# Binding an aromatic, positively charged surface on a peptidase C39-like domain

The binder covers a surface where exposed phenylalanines lie among arginines and lysines, spread over helices, loops and strands. This surface belongs to the target, a peptidase C39-like domain-containing protein from Bacillaceae.

Target sequence: MISVNGKSQYDKDIKQKYRSSACGPVTVSVILNYWFSDAYFLSINELYKKLFTTPIGTFRFSMVRRLRKILGTNWSIKSSNRIDEVINELQSGHPVAAKFDKYFTFRFLSPSLYSYHWVVLIGYEIIKGEIYLYFHDNGGPARISKIRRVLYSEHSSVLRFVLITPLQSKKTPHYELHPNC

Starting minibinder, 73 residues: MPSFKLRIIEEDDEITLEFEDGTRRTYDVRNEAVKDLVERLFSKIDDEDLTAEEAAEEAKRILGPENAIRVPN

Folding the sequences together gives this model.
């Protein structure tokens, strides 16, 4: 299981107007902190803007497009709907950005009728042929981020993924980024 | 009956904007020009703190019907 530092999207360093829709930027922030732990990262408020996050959250295409610009050509950033690709990334020590995406309807004047949520996948288990996915949620108004587990087969119709793959170990020996510890 | 000025529906490579009058415009986000227009719209909504009414009008202006794909009857 990959060790990441979870973050609540309701923490005080996040602008109040962003908090209800910042799950995408927080997910990206957690993943970037995993890869670059001592680097100066964009704040979650800056990520919200650079990812072109909306009141209903961050579009998957926007996350892919913007992460390619942020991370550059030494990274492969792509959308996936395939669990086998996700498992390969997790086996390689790569956290995966995942969202639960089911008929998101958002009203600027009315509450959303459906939940739309990005999370950080950090591991998996196969128990009696069933895939269980482990992830950090993005906390709550009075709650820190916690590790959760879901049965993949129960959520497969709504799970969508962004794969974030470093290419530098294949191409240049000068780039060695390891998780802290 | 709750009302809305703009509803946004994301489904894989498509984004549908639904307006208060029930008009829907669906956009293929594999198209780079559509990506640029979507990013411009939501950057403006955030930077200018647009109201829901202002956001709906700006969406109509930036994402015109000529960029939309049709839904078969």
């Amino acid at each position: 299981m990959i060790s990441v530092n979870g973050k609540s999207q309701y923490d005080k360093d996040i602008k109040q107007k962003y908090r209800s829709s910042a799950c995408g930027p927080v997910t990206v922030s957690v993943i970037l902190n995993y890869w670059f732990s001592d680097a100066y990262f964009l704040s979650i408020n800056e990520l919200y803007k650079k990812l072109f996050t909306t009141p209903i959250g961050t579009f998957r295409f926007s996350m892919v497009r913007r992460l390619r610009k942020i991370l550059g050509t030494n990274w492969s950033i792509k959308s996936s709907n395939r669990i086998d690709e996700v498992i390969n990334e997790l086996q390689s020590g790569h956290p995966v950005a995942a969202k639960f995406d089911k008929y998101f309807t958002f009203r600027f004047l009315s509450p959303s009728l459906y939940s739309y949520h990005w999370v950080v996948l950090i591991g998996y288990e196969i128990i009696k042929g069933e895939i269980y996915l482990y992830f950090h949620d993005n906390g709550g108004p009075a709650r820190i981020s916690k590790i959760r587990r879901v049965l993949y087969s129960e959520h497969s119709s709504v799970l969508r993924f962004v794969l974030i793959t470093p290419l530098q170990s294949k191409k240049t020996p000068h780039y060695e980024l390891h998780p802290n510890c | 009956m709750p009302s809305f000025k703009l509803r946004i529906i994301e489904e894989d490579d498509e984004i549908t904007l639904e307006f208060e009058d029930g008009t829907r415009r669906t956009y293929d986000v594999r198209n780079e020009a559509v990506k640029d227009l979507v990013e411009r719209l939501f950057s403006k909504i955030d930077d200018e703190d647009l109201t829901a009414e202002e956001a709906a009008e700006e969406a109509k202006r930036i994402l015109g019907p000529e960029n939309a794909i049709r839904v078969p009857n």

The structures and binding effects described here, however plausible, are computed predictions and not measurements. Each mutant is compared with the baseline, the best design up to that point. Target residues are marked as such; all other residues, and all substitutions, are the binder's.

## The loop and the start of the first helix

Problem: If we swap in V29L, is the binder predicted to hold onto the target any differently?

Solution: Yes, it is predicted to hold on far better. Valine and leucine at this loop position both rest against target F61, but leucine reaches farther and may fit the ring more snugly. The surroundings also adjust: E39 meets target F61, I15 leaves target F59 and F61, and D12 loses its salt bridge to target R160. The mutant becomes the baseline.

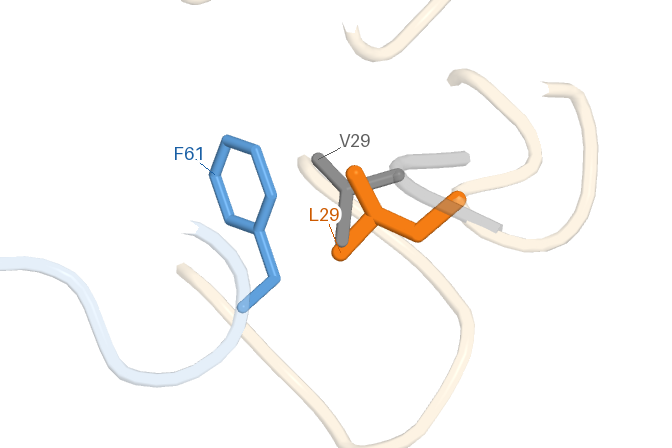
V29L beside target F61, with the old side chain in gray, the new one in orange and the target in blue. In every panel, a dashed line is a polar contact in that particular model; the description keeps to bonds found in a majority of the models.

Problem: Is the E32A mutant predicted to be the better binder?

Solution: No, it is predicted to be far worse. E32, in the first helix, forms a salt bridge with target R65. Alanine has no charge to offer, and the mutant has no reliable bound arrangement, which suggests that this pairing helps position the helix.

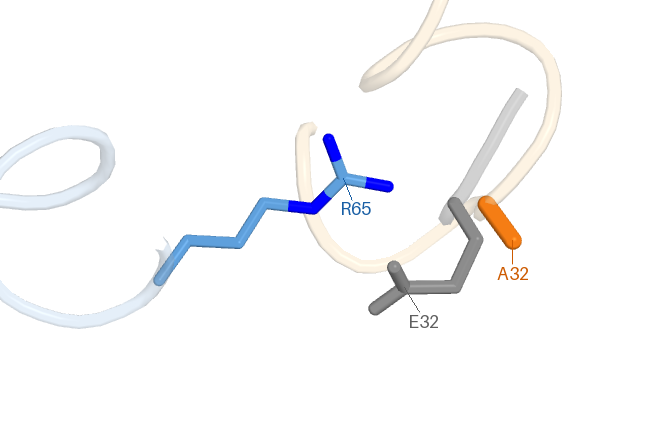
E32A overlaid on the baseline pose, near target R65.

## The hydrophobic center and its rim

Problem: Is I8E expected to be neutral as far as binding goes?

Solution: No, it is predicted to be highly detrimental. I8, on the first strand, lies against target I56 and F59. With glutamate, the binder cannot be placed with confidence. A likely reason is the cost of stripping water from a charged group to set it against nonpolar side chains.

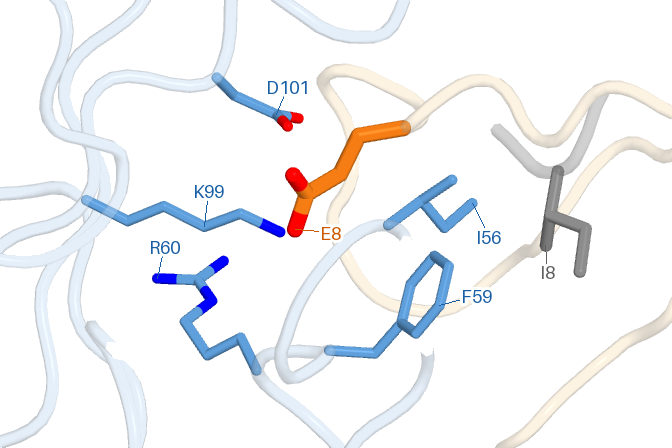
I8E overlaid on the baseline pose, with target I56, F59, R60, K99 and D101.

Problem: Does swapping in F42L change the binder's predicted hold?

Solution: Yes, it loses much of its predicted hold. From the first helix, F42 spans target F52, T54, F59 and F61, whereas leucine reaches only target T54 and F59. I45 also leaves target P55, and D46 loses its bonds to target K17 and Y18. Being hydrophobic is apparently not enough here; the breadth of the ring seems to matter.

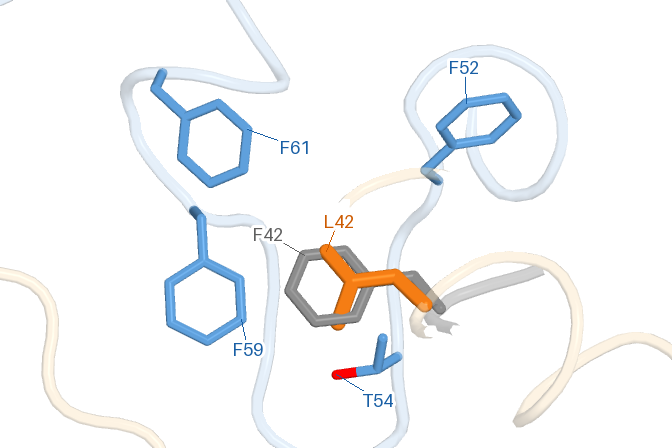
F42L among target F52, T54, F59 and F61.

Problem: Is K35N predicted to make the better binder?

Solution: No, it is predicted to be comparable, and K35 stays. This helix lysine touches target F61 and R65, while asparagine keeps only the latter. Changes elsewhere may balance out: E10 and I15 gain contact with target F61, I8 leaves target I56, and E39 trades some packing for a salt bridge to target R66.

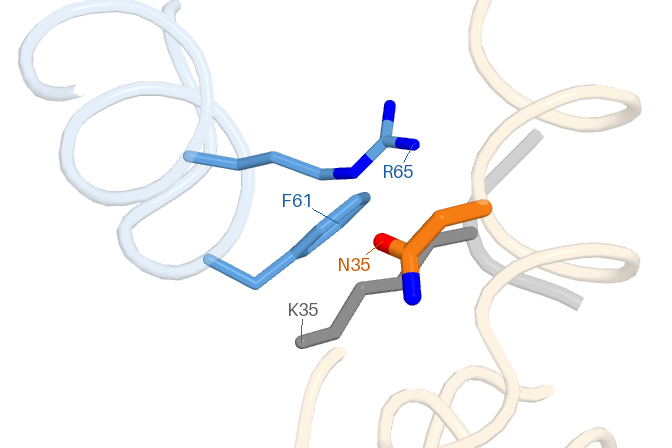
K35N beside target F61 and R65.

Problem: Is S3D/S43I/P72E a neutral change for predicted binding?

Solution: No, it is predicted to be beneficial. S3 has no stable partner on the target, but D3 forms a salt bridge with target R107. I43 touches target F52 as serine does, with a more hydrophobic side chain. Position 72 makes no lasting contact in either form, and D12 regains its bridge to target R160. Both the new charge pair and the greasier contact could help, but their effects cannot be separated. All three substitutions enter the baseline.

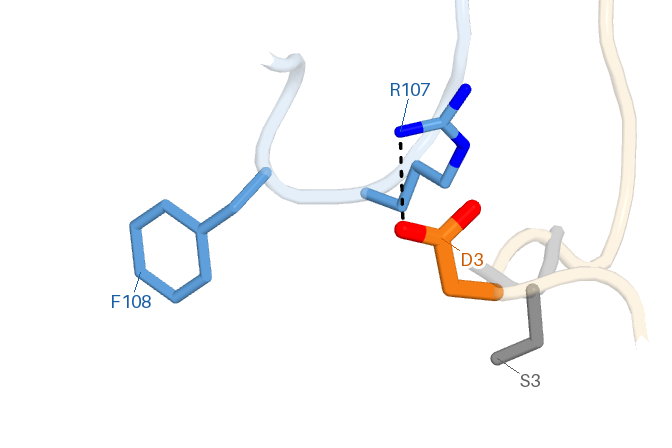
S3D near target R107 and F108.

## The binding face of the first helix

Problem: With V38R swapped in, is the binder expected to hold on any differently?

Solution: Yes, its predicted hold is far weaker. V38 sits against target F61, and with arginine no dependable complex emerges. A long, charged side chain probably suits this nonpolar contact poorly.

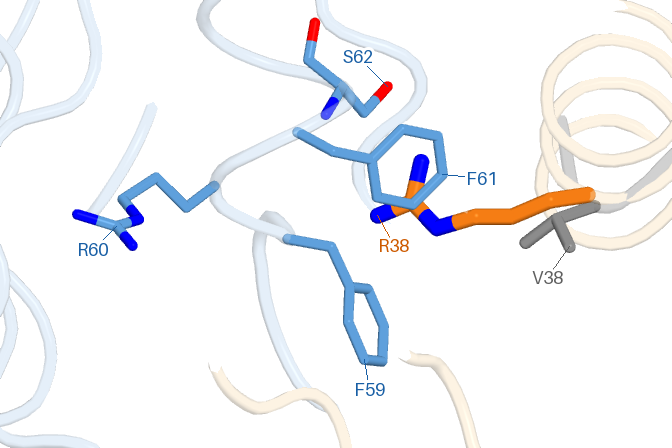
V38R overlaid on the baseline pose, with target F59, R60, F61 and S62.

Problem: Is the V38F mutant predicted to be the better binder?

Solution: Yes, it is predicted to be better. Phenylalanine keeps valine's contact with target F61, although E39 no longer touches that ring. A broader nonpolar face plausibly improves the fit. Since a large residue can be accommodated, arginine's trouble is more likely its charge or shape than size alone. V38F joins the baseline.

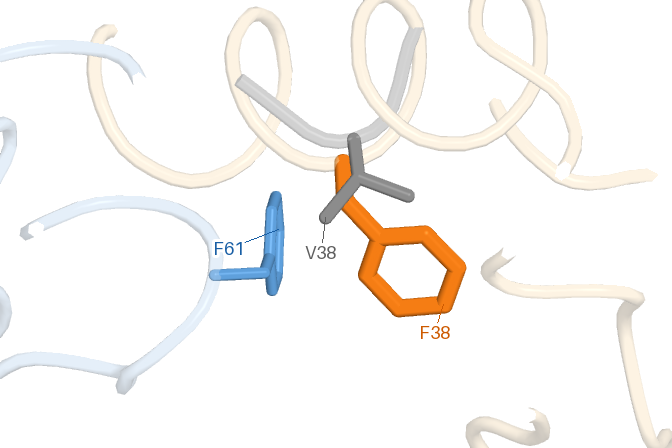
V38F beside target F61.

Problem: Is K35T/E39G/D49N expected to be neutral for binding?

Solution: No, it is predicted to be strongly detrimental. In the baseline, K35 touches target F61 and R65, E39 touches target F52 and pairs with target R65, and D49 pairs with target K17. The mutant has no convincing bound pose. It removes two acids facing a basic surface, and glycine may loosen the helix, but no single substitution can be blamed.

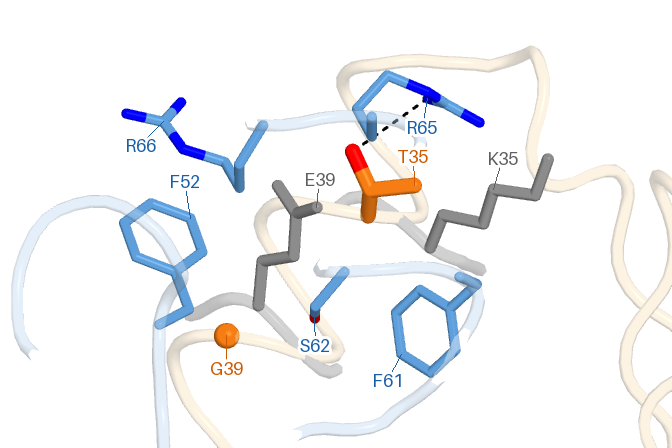
E39G and K35T with target F52, F61, S62, R65 and R66.

## The first strand and the loops

Problem: If we swap in I9S, does the predicted hold change?

Solution: Yes, the binder is predicted to hold on far less well. I9 has no persistent target contact, and serine only grazes target F104, so the contacts do not explain the loss. Isoleucine favors strands and may support the binder's own fold.

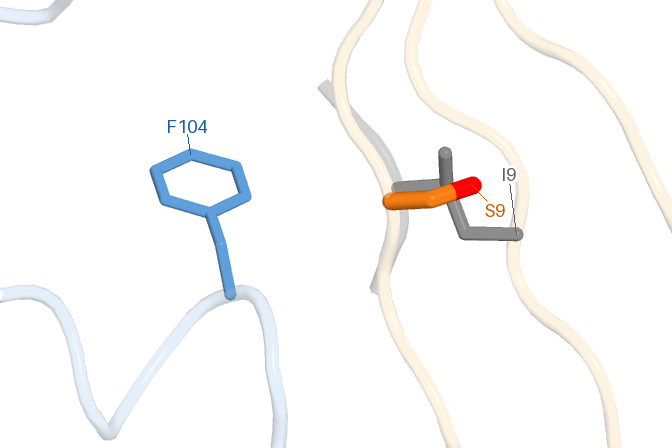
I9S near target F104, with the baseline binder overlaid on the mutant's pose.

Problem: Is F4Y/K5A/E53D predicted to give the better binder?

Solution: No, predicted binding is comparable, and the baseline stands. F4 brushes target R107, while tyrosine brushes target L109. Positions 5 and 53 have no stable target partner before or after. Such marginal contacts are consistent with little net effect.

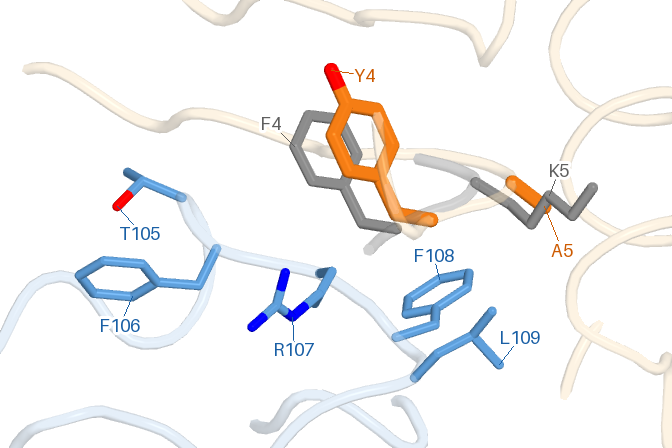
F4Y and K5A beside target T105 through L109.

Problem: Is D12L/L29K/D46T neutral as far as predicted binding goes?

Solution: No, it is predicted to be detrimental. D12 forms salt bridges with target R60 and R160 and a hydrogen bond with target N81; leucine merely skims target R60 and N81. K29 still touches target F61 but brings a positive charge close to target R60. T46 exchanges a salt bridge to target K49 for a hydrogen bond to the backbone of target T53. Elsewhere, E39 gains a bridge to target R66 and F42 leaves target F52. Poorer charge matching overall is a reasonable explanation, though each substitution's share is unknown.

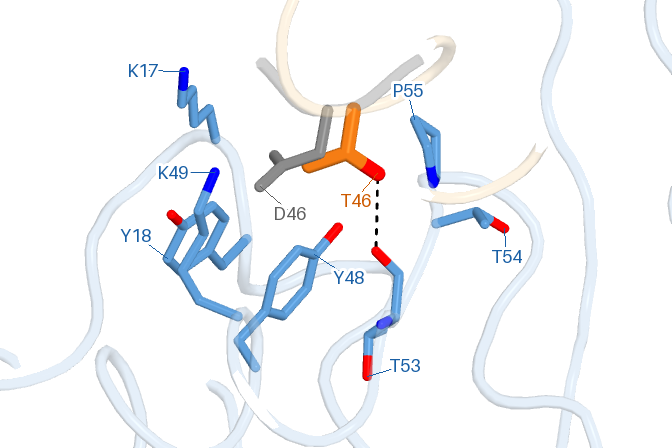
D46T with target residues including K17, Y18, K49 and T53.

Problem: Does swapping in E10A alter how well the binder is predicted to hold on?

Solution: Yes, its predicted hold falls sharply. E10 lies against target F59 and R60 and hydrogen bonds to the backbone of target R60 and F61. Alanine's side chain cannot make those bonds, and the mutant's placement becomes uncertain. Because hydrogen bonds are directional, E10 probably helps fix the binder's orientation.

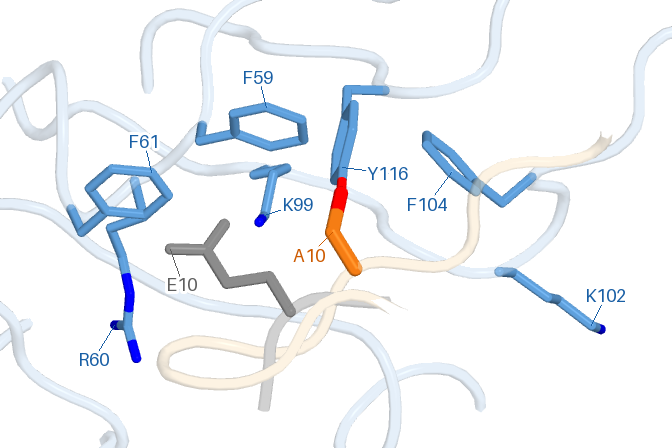
E10A with target residues including F59, R60, F61 and K99.

## The aromatic patch and the flanking contacts

Problem: Is the F42K mutant predicted to be the better binder?

Solution: No, it is predicted to be far worse. Lysine keeps contact with target F52 and T54 and hydrogen bonds to the backbone of target T53, but gives up target F59 and F61. D46 and D47 also lose their bridges to target K49. Like leucine, lysine seems unable to cover the patch that phenylalanine spans.

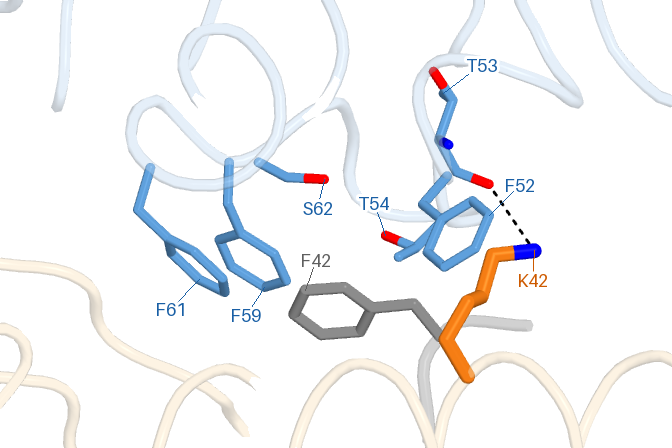
F42K with target residues including F52, T53, T54, F59 and F61.

Problem: Is E39Y expected to be a neutral change for binding?

Solution: No, it is predicted to be severely detrimental. E39 combines contact with target F52 and a salt bridge to target R65. Tyrosine removes the charge and adds bulk, and no trustworthy pose remains. Either change could be responsible; nearby target rings do not guarantee a home for another aromatic residue.

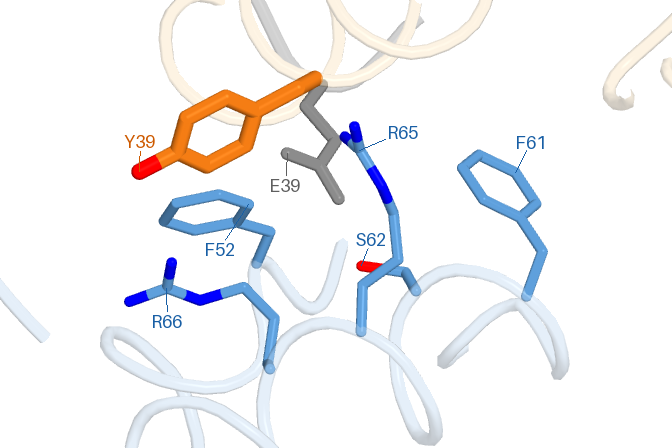
E39Y overlaid on the baseline pose, with target F52, F61, S62, R65 and R66.

Problem: If we swap in D3L/F4I/L29K, is the predicted hold any different?

Solution: Yes, it is predicted to be far weaker. In the baseline, D3 pairs with target R107, F4 lightly touches the same arginine, and L29 rests on target F61. The mutant has no well-defined bound position. A lost salt bridge and an added positive charge may both contribute. L29K appears in two poorer mutants but never alone, so its own cost remains uncertain.

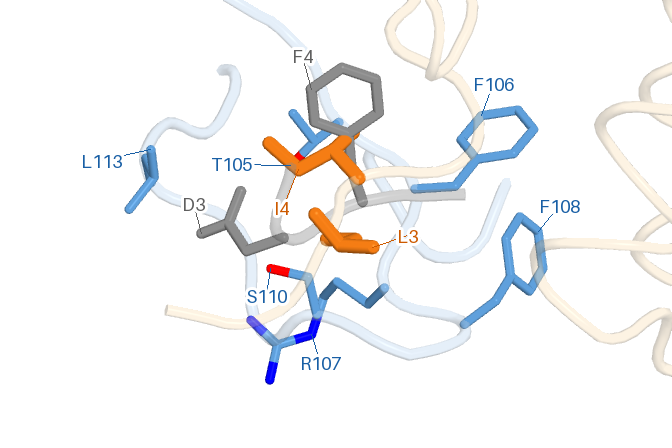
F4I and D3L with target residues including T105, F106, R107 and F108.

## The whole interface

The best design in the series is S3D/V29L/V38F/S43I/P72E. It is predicted to bind far better than the start, and its interface is modelled with confidence.

Final sequence: MPDFKLRIIEEDDEITLEFEDGTRRTYDLRNEAVKDLFERLFIKIDDEDLTAEEAAEEAKRILGPENAIRVEN

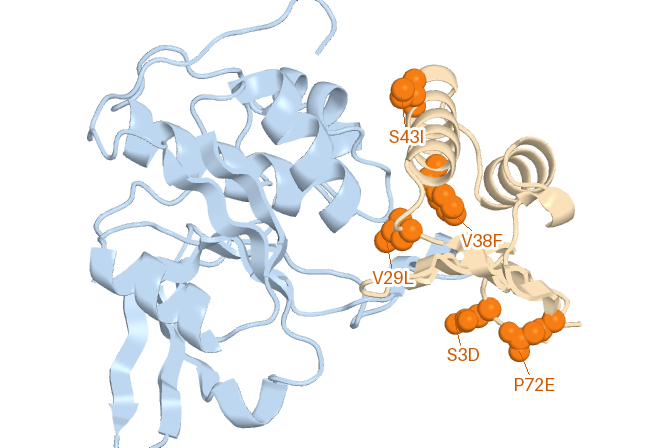
The final complex, with the target in pale blue, the binder in pale orange and the side chains that differ from the start as orange spheres.

The predictions favor a hydrophobic center over target F52, F59 and F61. Phenylalanine suits position 42 better than leucine or lysine, while L29 and F38 each improve on valine against target F61. I8 supplies a nonpolar contact with target F59.

Around that center, they favor acidic side chains: E10 to bond with the target backbone, and E32 and E39 to pair with target R65. D3, D12, D46 and D49 also meet basic target residues, although the evidence for them comes only from combined substitutions. Position 35 tolerates asparagine, and positions 4, 5 and 53 tolerate the joint change tried.

The predictions argue against placing charges at positions 8, 38 or 42, shrinking F42, or removing the paired acids. They also favor keeping I9, which matters to predicted binding even without a lasting contact with the target.